# Fitting a helical minibinder to Mediator subunit 15a

The site on mediator of RNA polymerase II transcription subunit 15a (isoform X1, from Tarenaya hassleriana) posed a problem of mixed chemistry. Its helices presented leucine, isoleucine, valine and methionine among arginines, threonines and a glutamate, so a partner had to cover nonpolar surface while accommodating polar groups that are costly to pull out of water.

Target sequence: MVWRPPVLDRARDDDHNWRVRLPPGSRLTIVTRIAETIDRCISFSVPVNELRRIAARFEERVYRNAVDQIDYLRIIATRMVIMETKYLSSADSCAPSKS

Starting minibinder, 86 residues: MDEIVREIERVFYRFVERALPRIKSPRGRERLRRLAREILREFEEVAAAARGRRSGPSAERKFFRVFFRFFEFKAILRREIARSQQ

All structures and binding effects here were predicted by computation, and none was measured in an experiment. Each step applied script-chosen changes to the baseline, meaning the best design up to that point, and was compared with it.

## The polar edge of the site

Step 1 made the change R22H in binder helix 1. The starting design could not be placed reliably on the target, so Arg22 had no assignable partners. Predicted binding was improved, and this became the baseline. His22 formed a hydrogen bond to target Asp92, which may have helped to locate this end of the helix.

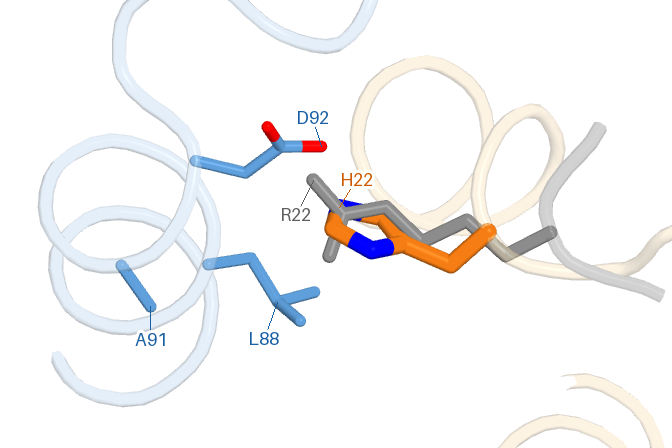
R22H beside target Leu88, Ala91 and Asp92, with the old side chain in gray, the new one in orange and target residues in blue. In every panel, a dashed line is a polar contact in that particular model; the discussion ignores those that don't recur across predictions.

Step 2 combined I8L+K74Q+R78H. In helix 1, Ile8 had rested on target Arg74. In helix 3, Lys74 had hydrogen-bonded to target Thr37, Arg78 had sat close to target Arg40, and both had formed salt bridges with target Glu84. The variant was predicted to bind far more tightly, and all three changes were kept. Leu8 lay against target Ala77 and Thr78, while Gln74 hydrogen-bonded to target Thr37 and Glu84, and His78 to target Arg40 and Glu84. Relief of like-charge repulsion plausibly contributed, although this step could not apportion the gain.

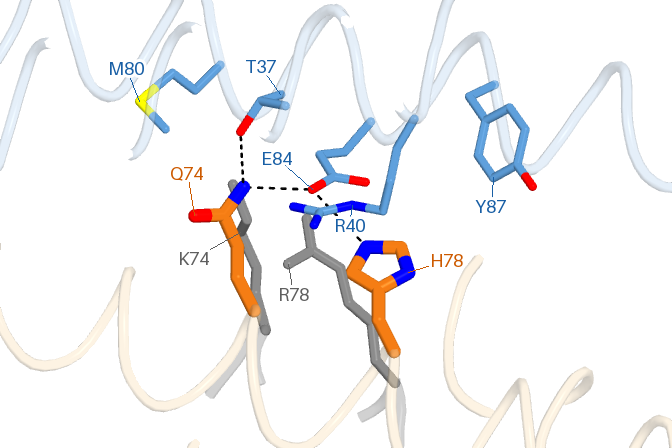
K74Q and R78H with target Thr37, Arg40 and Glu84.

## Helix 1 and the facing side of helix 3

Step 3 introduced E60P in helix 3, where Glu60 had made a salt bridge with target Arg21 and leaned on target Gln69. Predicted binding was far weaker, and the change was dropped. No dependable pose remained. Proline removes both the charge and a backbone hydrogen-bond donor, and either loss could have been responsible.

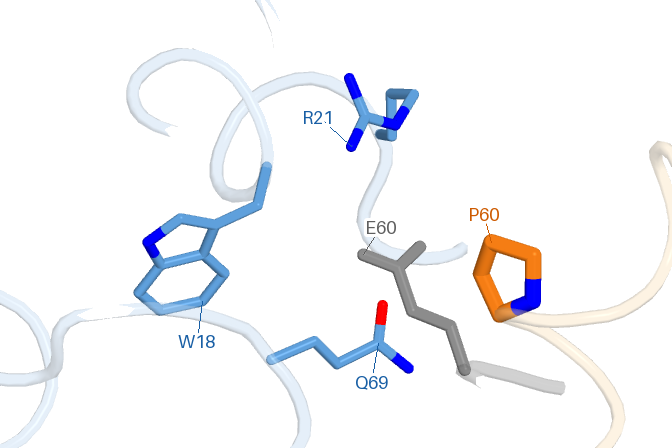
E60P near target Trp18, Arg21 and Gln69.

Step 4, I4V, shortened a helix 1 side chain that touched target Arg74. Predicted binding was essentially unchanged, and the baseline kept Ile4. Valine reached the same arginine, so the extra carbon of isoleucine apparently added little.

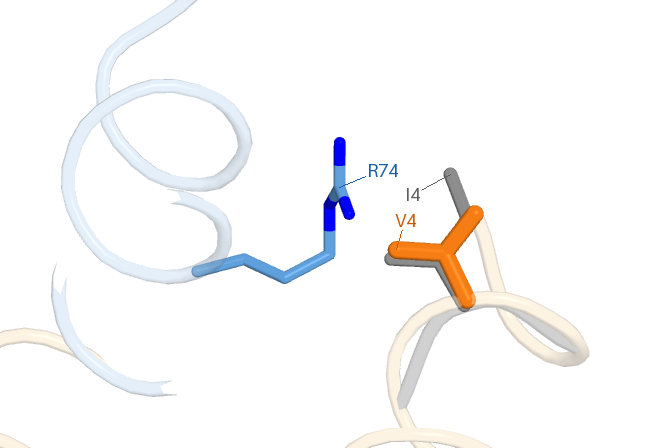
I4V next to target Arg74.

Step 5 was H22Y. In the baseline, His22 lay against target Leu88 and hydrogen-bonded to its backbone. The result was a much poorer predicted binder and was set aside. Tyr22 preserved both interactions and also touched target Asp92, so the contacts did not explain the loss.

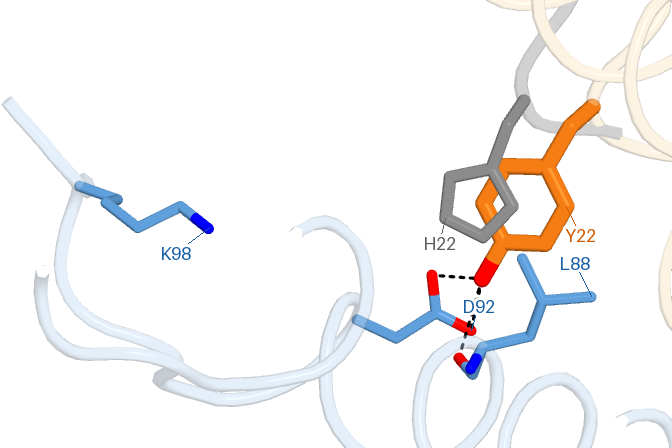
H22Y with target Leu88, Asp92 and Lys98.

Step 6 installed three leucines, F15L+A19L+F71L. In helix 1, Phe15 had covered target Val81, Glu84 and Leu88, and Ala19 had grazed that same leucine. In helix 3, Phe71 had met target Ile30, Arg33 and Met80, with a backbone hydrogen bond to the arginine. Predicted binding was reduced, and the baseline stood. Leu19 pressed on target Leu88, but binder His22 stopped doing so, while Leu15 lost target Val81 and Leu71 lost target Ile30. Thinner nonpolar coverage was a possible cause, though no single change could be blamed.

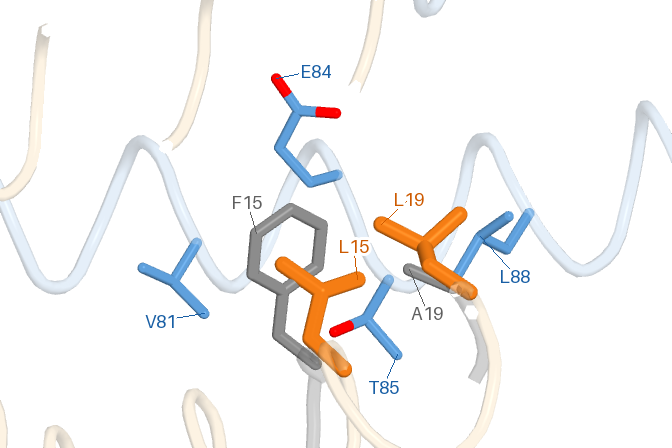
F15L and A19L opposite target Val81, Glu84, Thr85 and Leu88.

Step 7 made V11L in helix 1, where Val11 had sat against target Val81. Predicted binding was stronger, and Leu11 entered the baseline. It only brushed target Thr78 and Val81, which left the gain unexplained by contacts. Leucine's greater preference for helices, compared with branched valine, may have mattered.

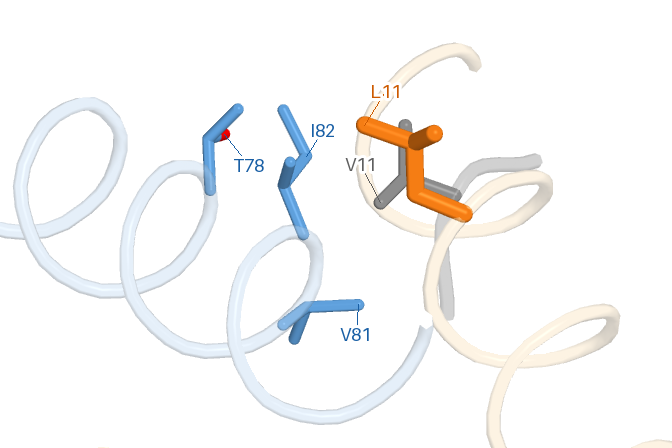
V11L near target Thr78, Val81 and Ile82.

## Along helix 3

Step 8, F67Y, added a hydroxyl to a binder ring nestled among target Ile30, Leu73, Ile76 and Ala77. The design was far inferior by the score and was discarded. Tyr67 lost target Ile76 while keeping the other neighbours. This nonpolar pocket probably offered the hydroxyl neither room nor compensation for leaving water.

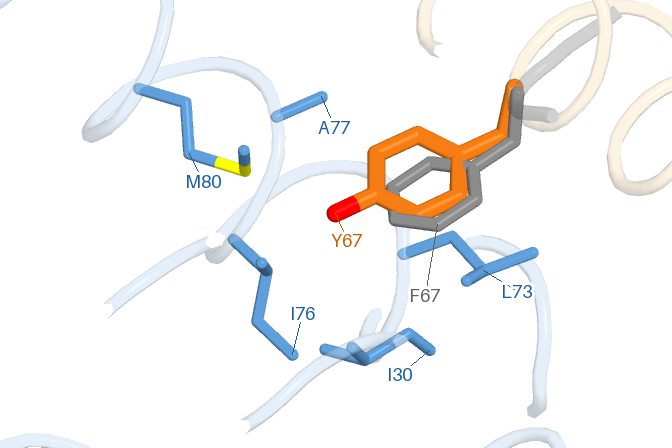
F67Y among target Ile30, Leu73, Ile76 and Ala77.

Step 9 paired E60P+F67V, replacing the glutamate that met target Arg21 and Gln69 and the ring that filled the same pocket. Predicted binding was greatly reduced, and neither change was retained. Pro60 touched target Ile70, with the salt bridge gone, and Val67 reached only target Leu73 and Ala77. Valine likely underfilled the pocket, but E60P alone had already been very costly, so valine's share was unknown.

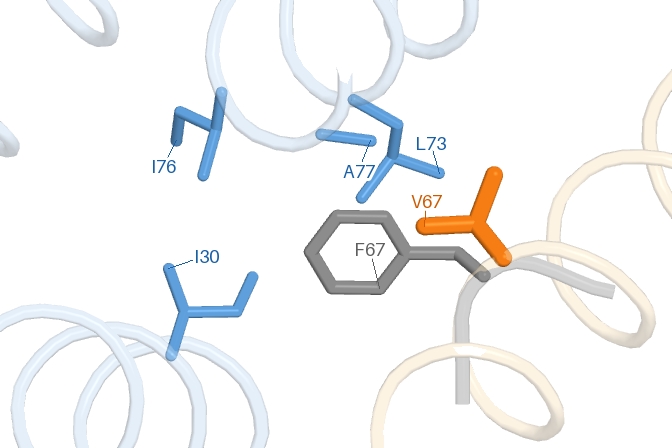
F67V with target Ile30, Leu73, Ile76 and Ala77.

Step 10, H78R, restored the starting residue where His78 had hydrogen-bonded to target Arg40 and Glu84. This variant was predicted to bind more weakly, so histidine stayed. Arg78 lost those bonds and put positive charge beside target Arg40, and binder Gln74 lost its bond to target Thr37. The isolated reversal suggested that R78H had supplied part of the gain in step 2, probably by exchanging repulsion for hydrogen bonding.

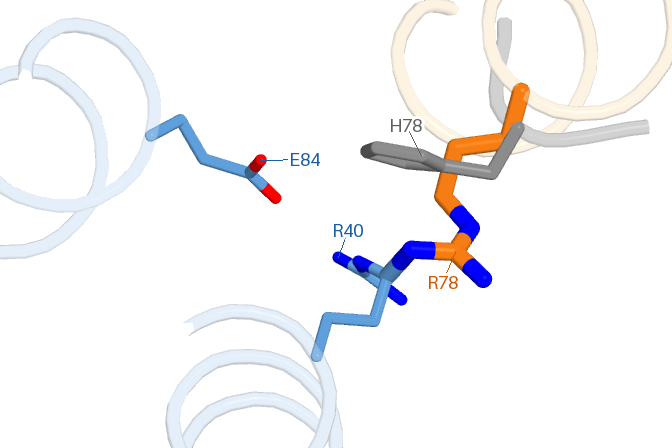
H78R beside target Arg40 and Glu84.

Step 11 made F71P, at the binder ring that lay across target Ile30, Arg33 and Met80. It gave a far poorer predicted binder, which was not pursued. The complex no longer had a reliable arrangement. A proline within helix 3 probably distorted the backbone that presented much of the binding face.

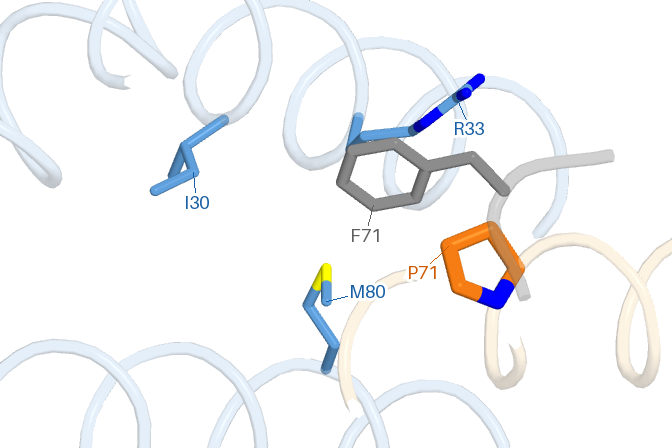
F71P near target Ile30, Arg33 and Met80.

Step 12 was F63K. Phe63 had spanned target Ile70, Leu73 and Arg74. Predicted binding was much weaker, and the baseline held. The binder shifted on the target, leaving Lys63 in only glancing contact with target Gln69 and Leu73. Binder Leu8 lost target Ala77 and Thr78, and binder Phe67 also lost that alanine. A flexible, charged chain seemed unable to replace the ring as a brace on this surface.

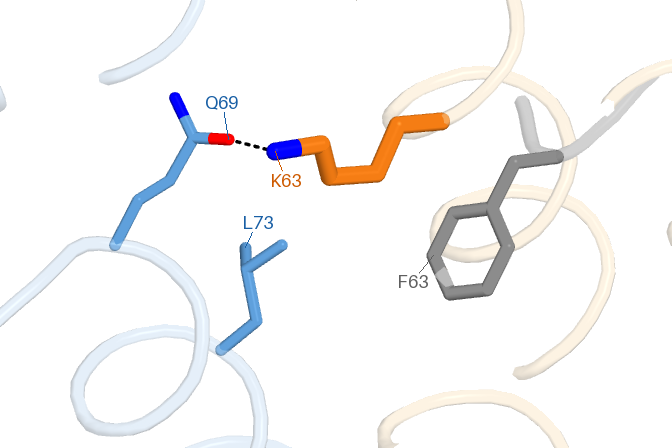
F63K with target Gln69 and Leu73, the old binder overlaid on the new pose.

## The amino terminus and the central patch

Step 13 introduced M1F in the binder's terminal loop, where Met1 had touched target Ile70. The variant was inferior by the score and was left behind. Phe1 found no stable partner, although at the other end of the site binder Gln74 and His78 gained packing against target Glu84 and Tyr87, respectively. Flexible methionine may have reached the target more easily than a rigid ring.

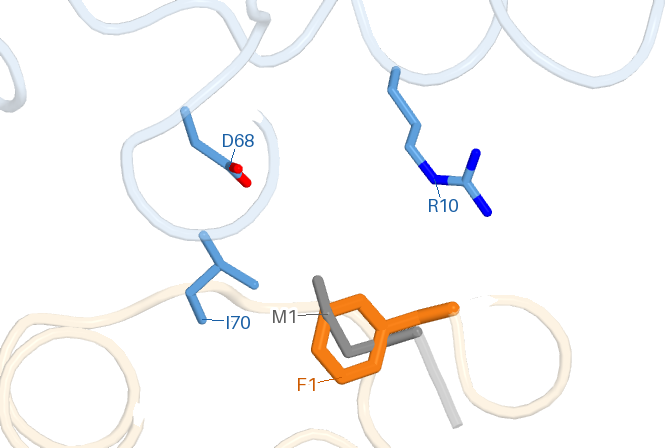
M1F near target Arg10, Asp68 and Ile70.

Step 14 combined F71L+E72D. Phe71 had contacted target Ile30, Arg33 and Met80, whereas Glu72 had no lasting contact with the target. Predicted binding was improved, and both changes were carried forward. Leu71 gave up target Ile30 but kept the other two partners and made a backbone hydrogen bond to target Arg33, which Asp72 just reached. Binder Gln74 also settled against target Glu84. A better fit around the arginine was plausible, but neither change was tested alone. Since F71L had also featured in step 6, that earlier loss may have come from the helix 1 changes.

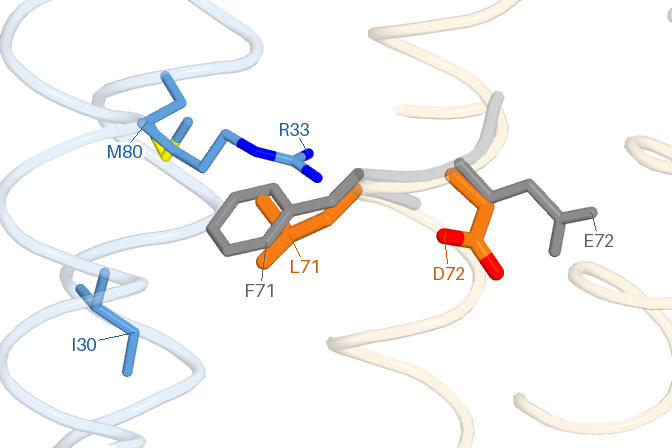
F71L+E72D with target Ile30, Arg33 and Met80.

Step 15, F63L, replaced the binder ring lying on target Ile70, Leu73 and Arg74 with a smaller nonpolar group. The design was predicted to bind far more weakly, and Phe63 remained. Leu63 no longer reached target Arg74. Despite some new contacts along helix 1, binder Leu8 lost target Ala77 and Thr78, and binder Phe70 lost target Met80. Together with F63K, this implied that the position needed the ring's size and shape as well as its nonpolar character.

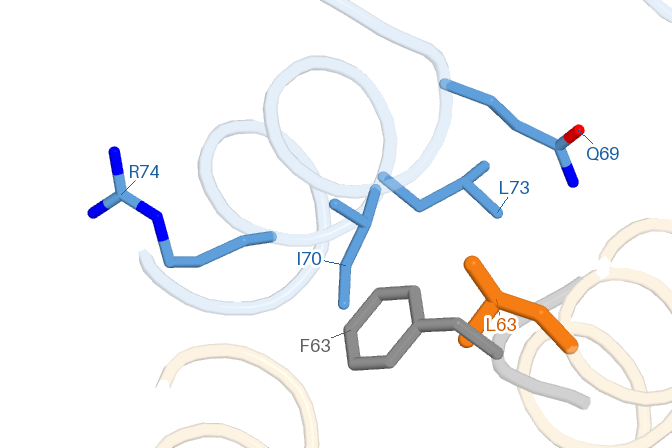
F63L beside target Gln69, Ile70, Leu73 and Arg74.

## The flanks of the interface

Step 16 made R18W+H22I in helix 1. Arg18 had hydrogen-bonded to target Ser89, and His22 had rested on target Leu88. Predicted binding was sharply reduced, and the pair was dropped. Trp18 lay on target Thr85 and Leu88 without the hydrogen bond, and Ile22 had no persistent partner. Binder Leu8, Phe63 and Phe70 lost target Thr78, Arg74 and Met80, respectively. New packing along helix 1 apparently did not repay these losses, which could have stemmed from either change.

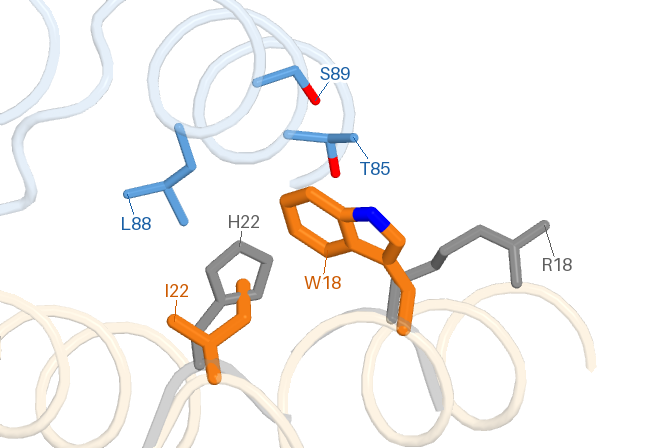
R18W+H22I with target Thr85, Leu88 and Ser89, the old binder overlaid on the new pose.

Step 17, I4Y, enlarged the helix 1 residue resting on target Arg74. By the score the variant was about level with the baseline, which stayed in place. Tyr4 met the same arginine, again suggesting a tolerant position. Binder Arg18 lost its bond to target Ser89 at no evident cost, so that bond alone seemed unlikely to explain step 16.

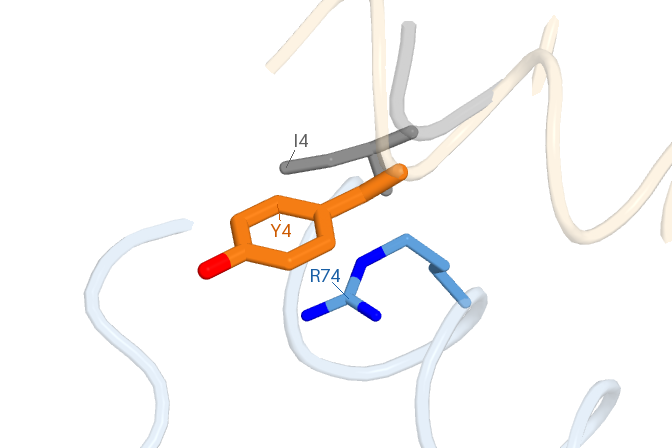
I4Y next to target Arg74.

Step 18 combined R18L+E60L. Arg18 had bonded to target Ser89, while Glu60 had paired with target Arg21 and touched target Gln69. Predicted binding was far weaker, and neither leucine was adopted. No trustworthy pose was obtained. Losing polar links at opposite ends of the site may have left the binder poorly located, although the two effects could not be separated.

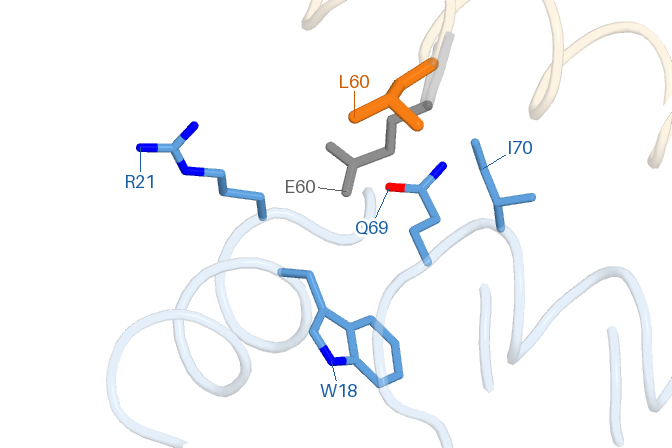
E60L near target Trp18, Arg21, Gln69 and Ile70.

## The whole interface

The best design overall came from step 14 and carried I8L+V11L+R22H+F71L+E72D+K74Q+R78H. It was a far better predicted binder than the start, with a confidently modelled interface.

Final sequence: MDEIVRELERLFYRFVERALPHIKSPRGRERLRRLAREILREFEEVAAAARGRRSGPSAERKFFRVFFRFLDFQAILHREIARSQQ

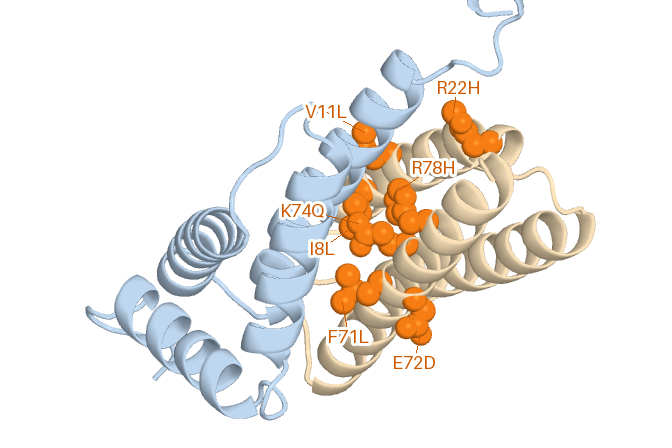
The final complex, with the target in pale blue, the binder in pale orange and side chains that differ from the start as orange spheres.

The predictions favored a nonpolar, largely aromatic face on binder helix 3. Phe63 covered target Ile70, Leu73 and Arg74, and Phe67 filled the pocket of target Ile30, Leu73, Ile76 and Ala77. Binder Phe64, Phe68 and Phe70 extended this face but were never varied, and position 71 accepted leucine alongside Asp72. On helix 1, Leu8 and Phe15 covered the target helix from Arg74 to Leu88, and leucine was preferred to valine at binder position 11. Binder position 4 accepted isoleucine, valine or tyrosine, while position 1 did better with methionine than phenylalanine.

Around that core, the predictions favored polar binder residues matched to their neighbours: Glu60 opposite target Arg21, His22 beside target Leu88, and Gln74 and His78 as hydrogen-bond partners for the target's Thr37, Arg40 and Glu84 cluster. On the binder, they argued against proline in helix 3, lysine or leucine at 63, tyrosine at 22 or 67, and arginine at 78 facing the target's own arginine. They also disfavored making position 18 nonpolar together with either 22 or 60.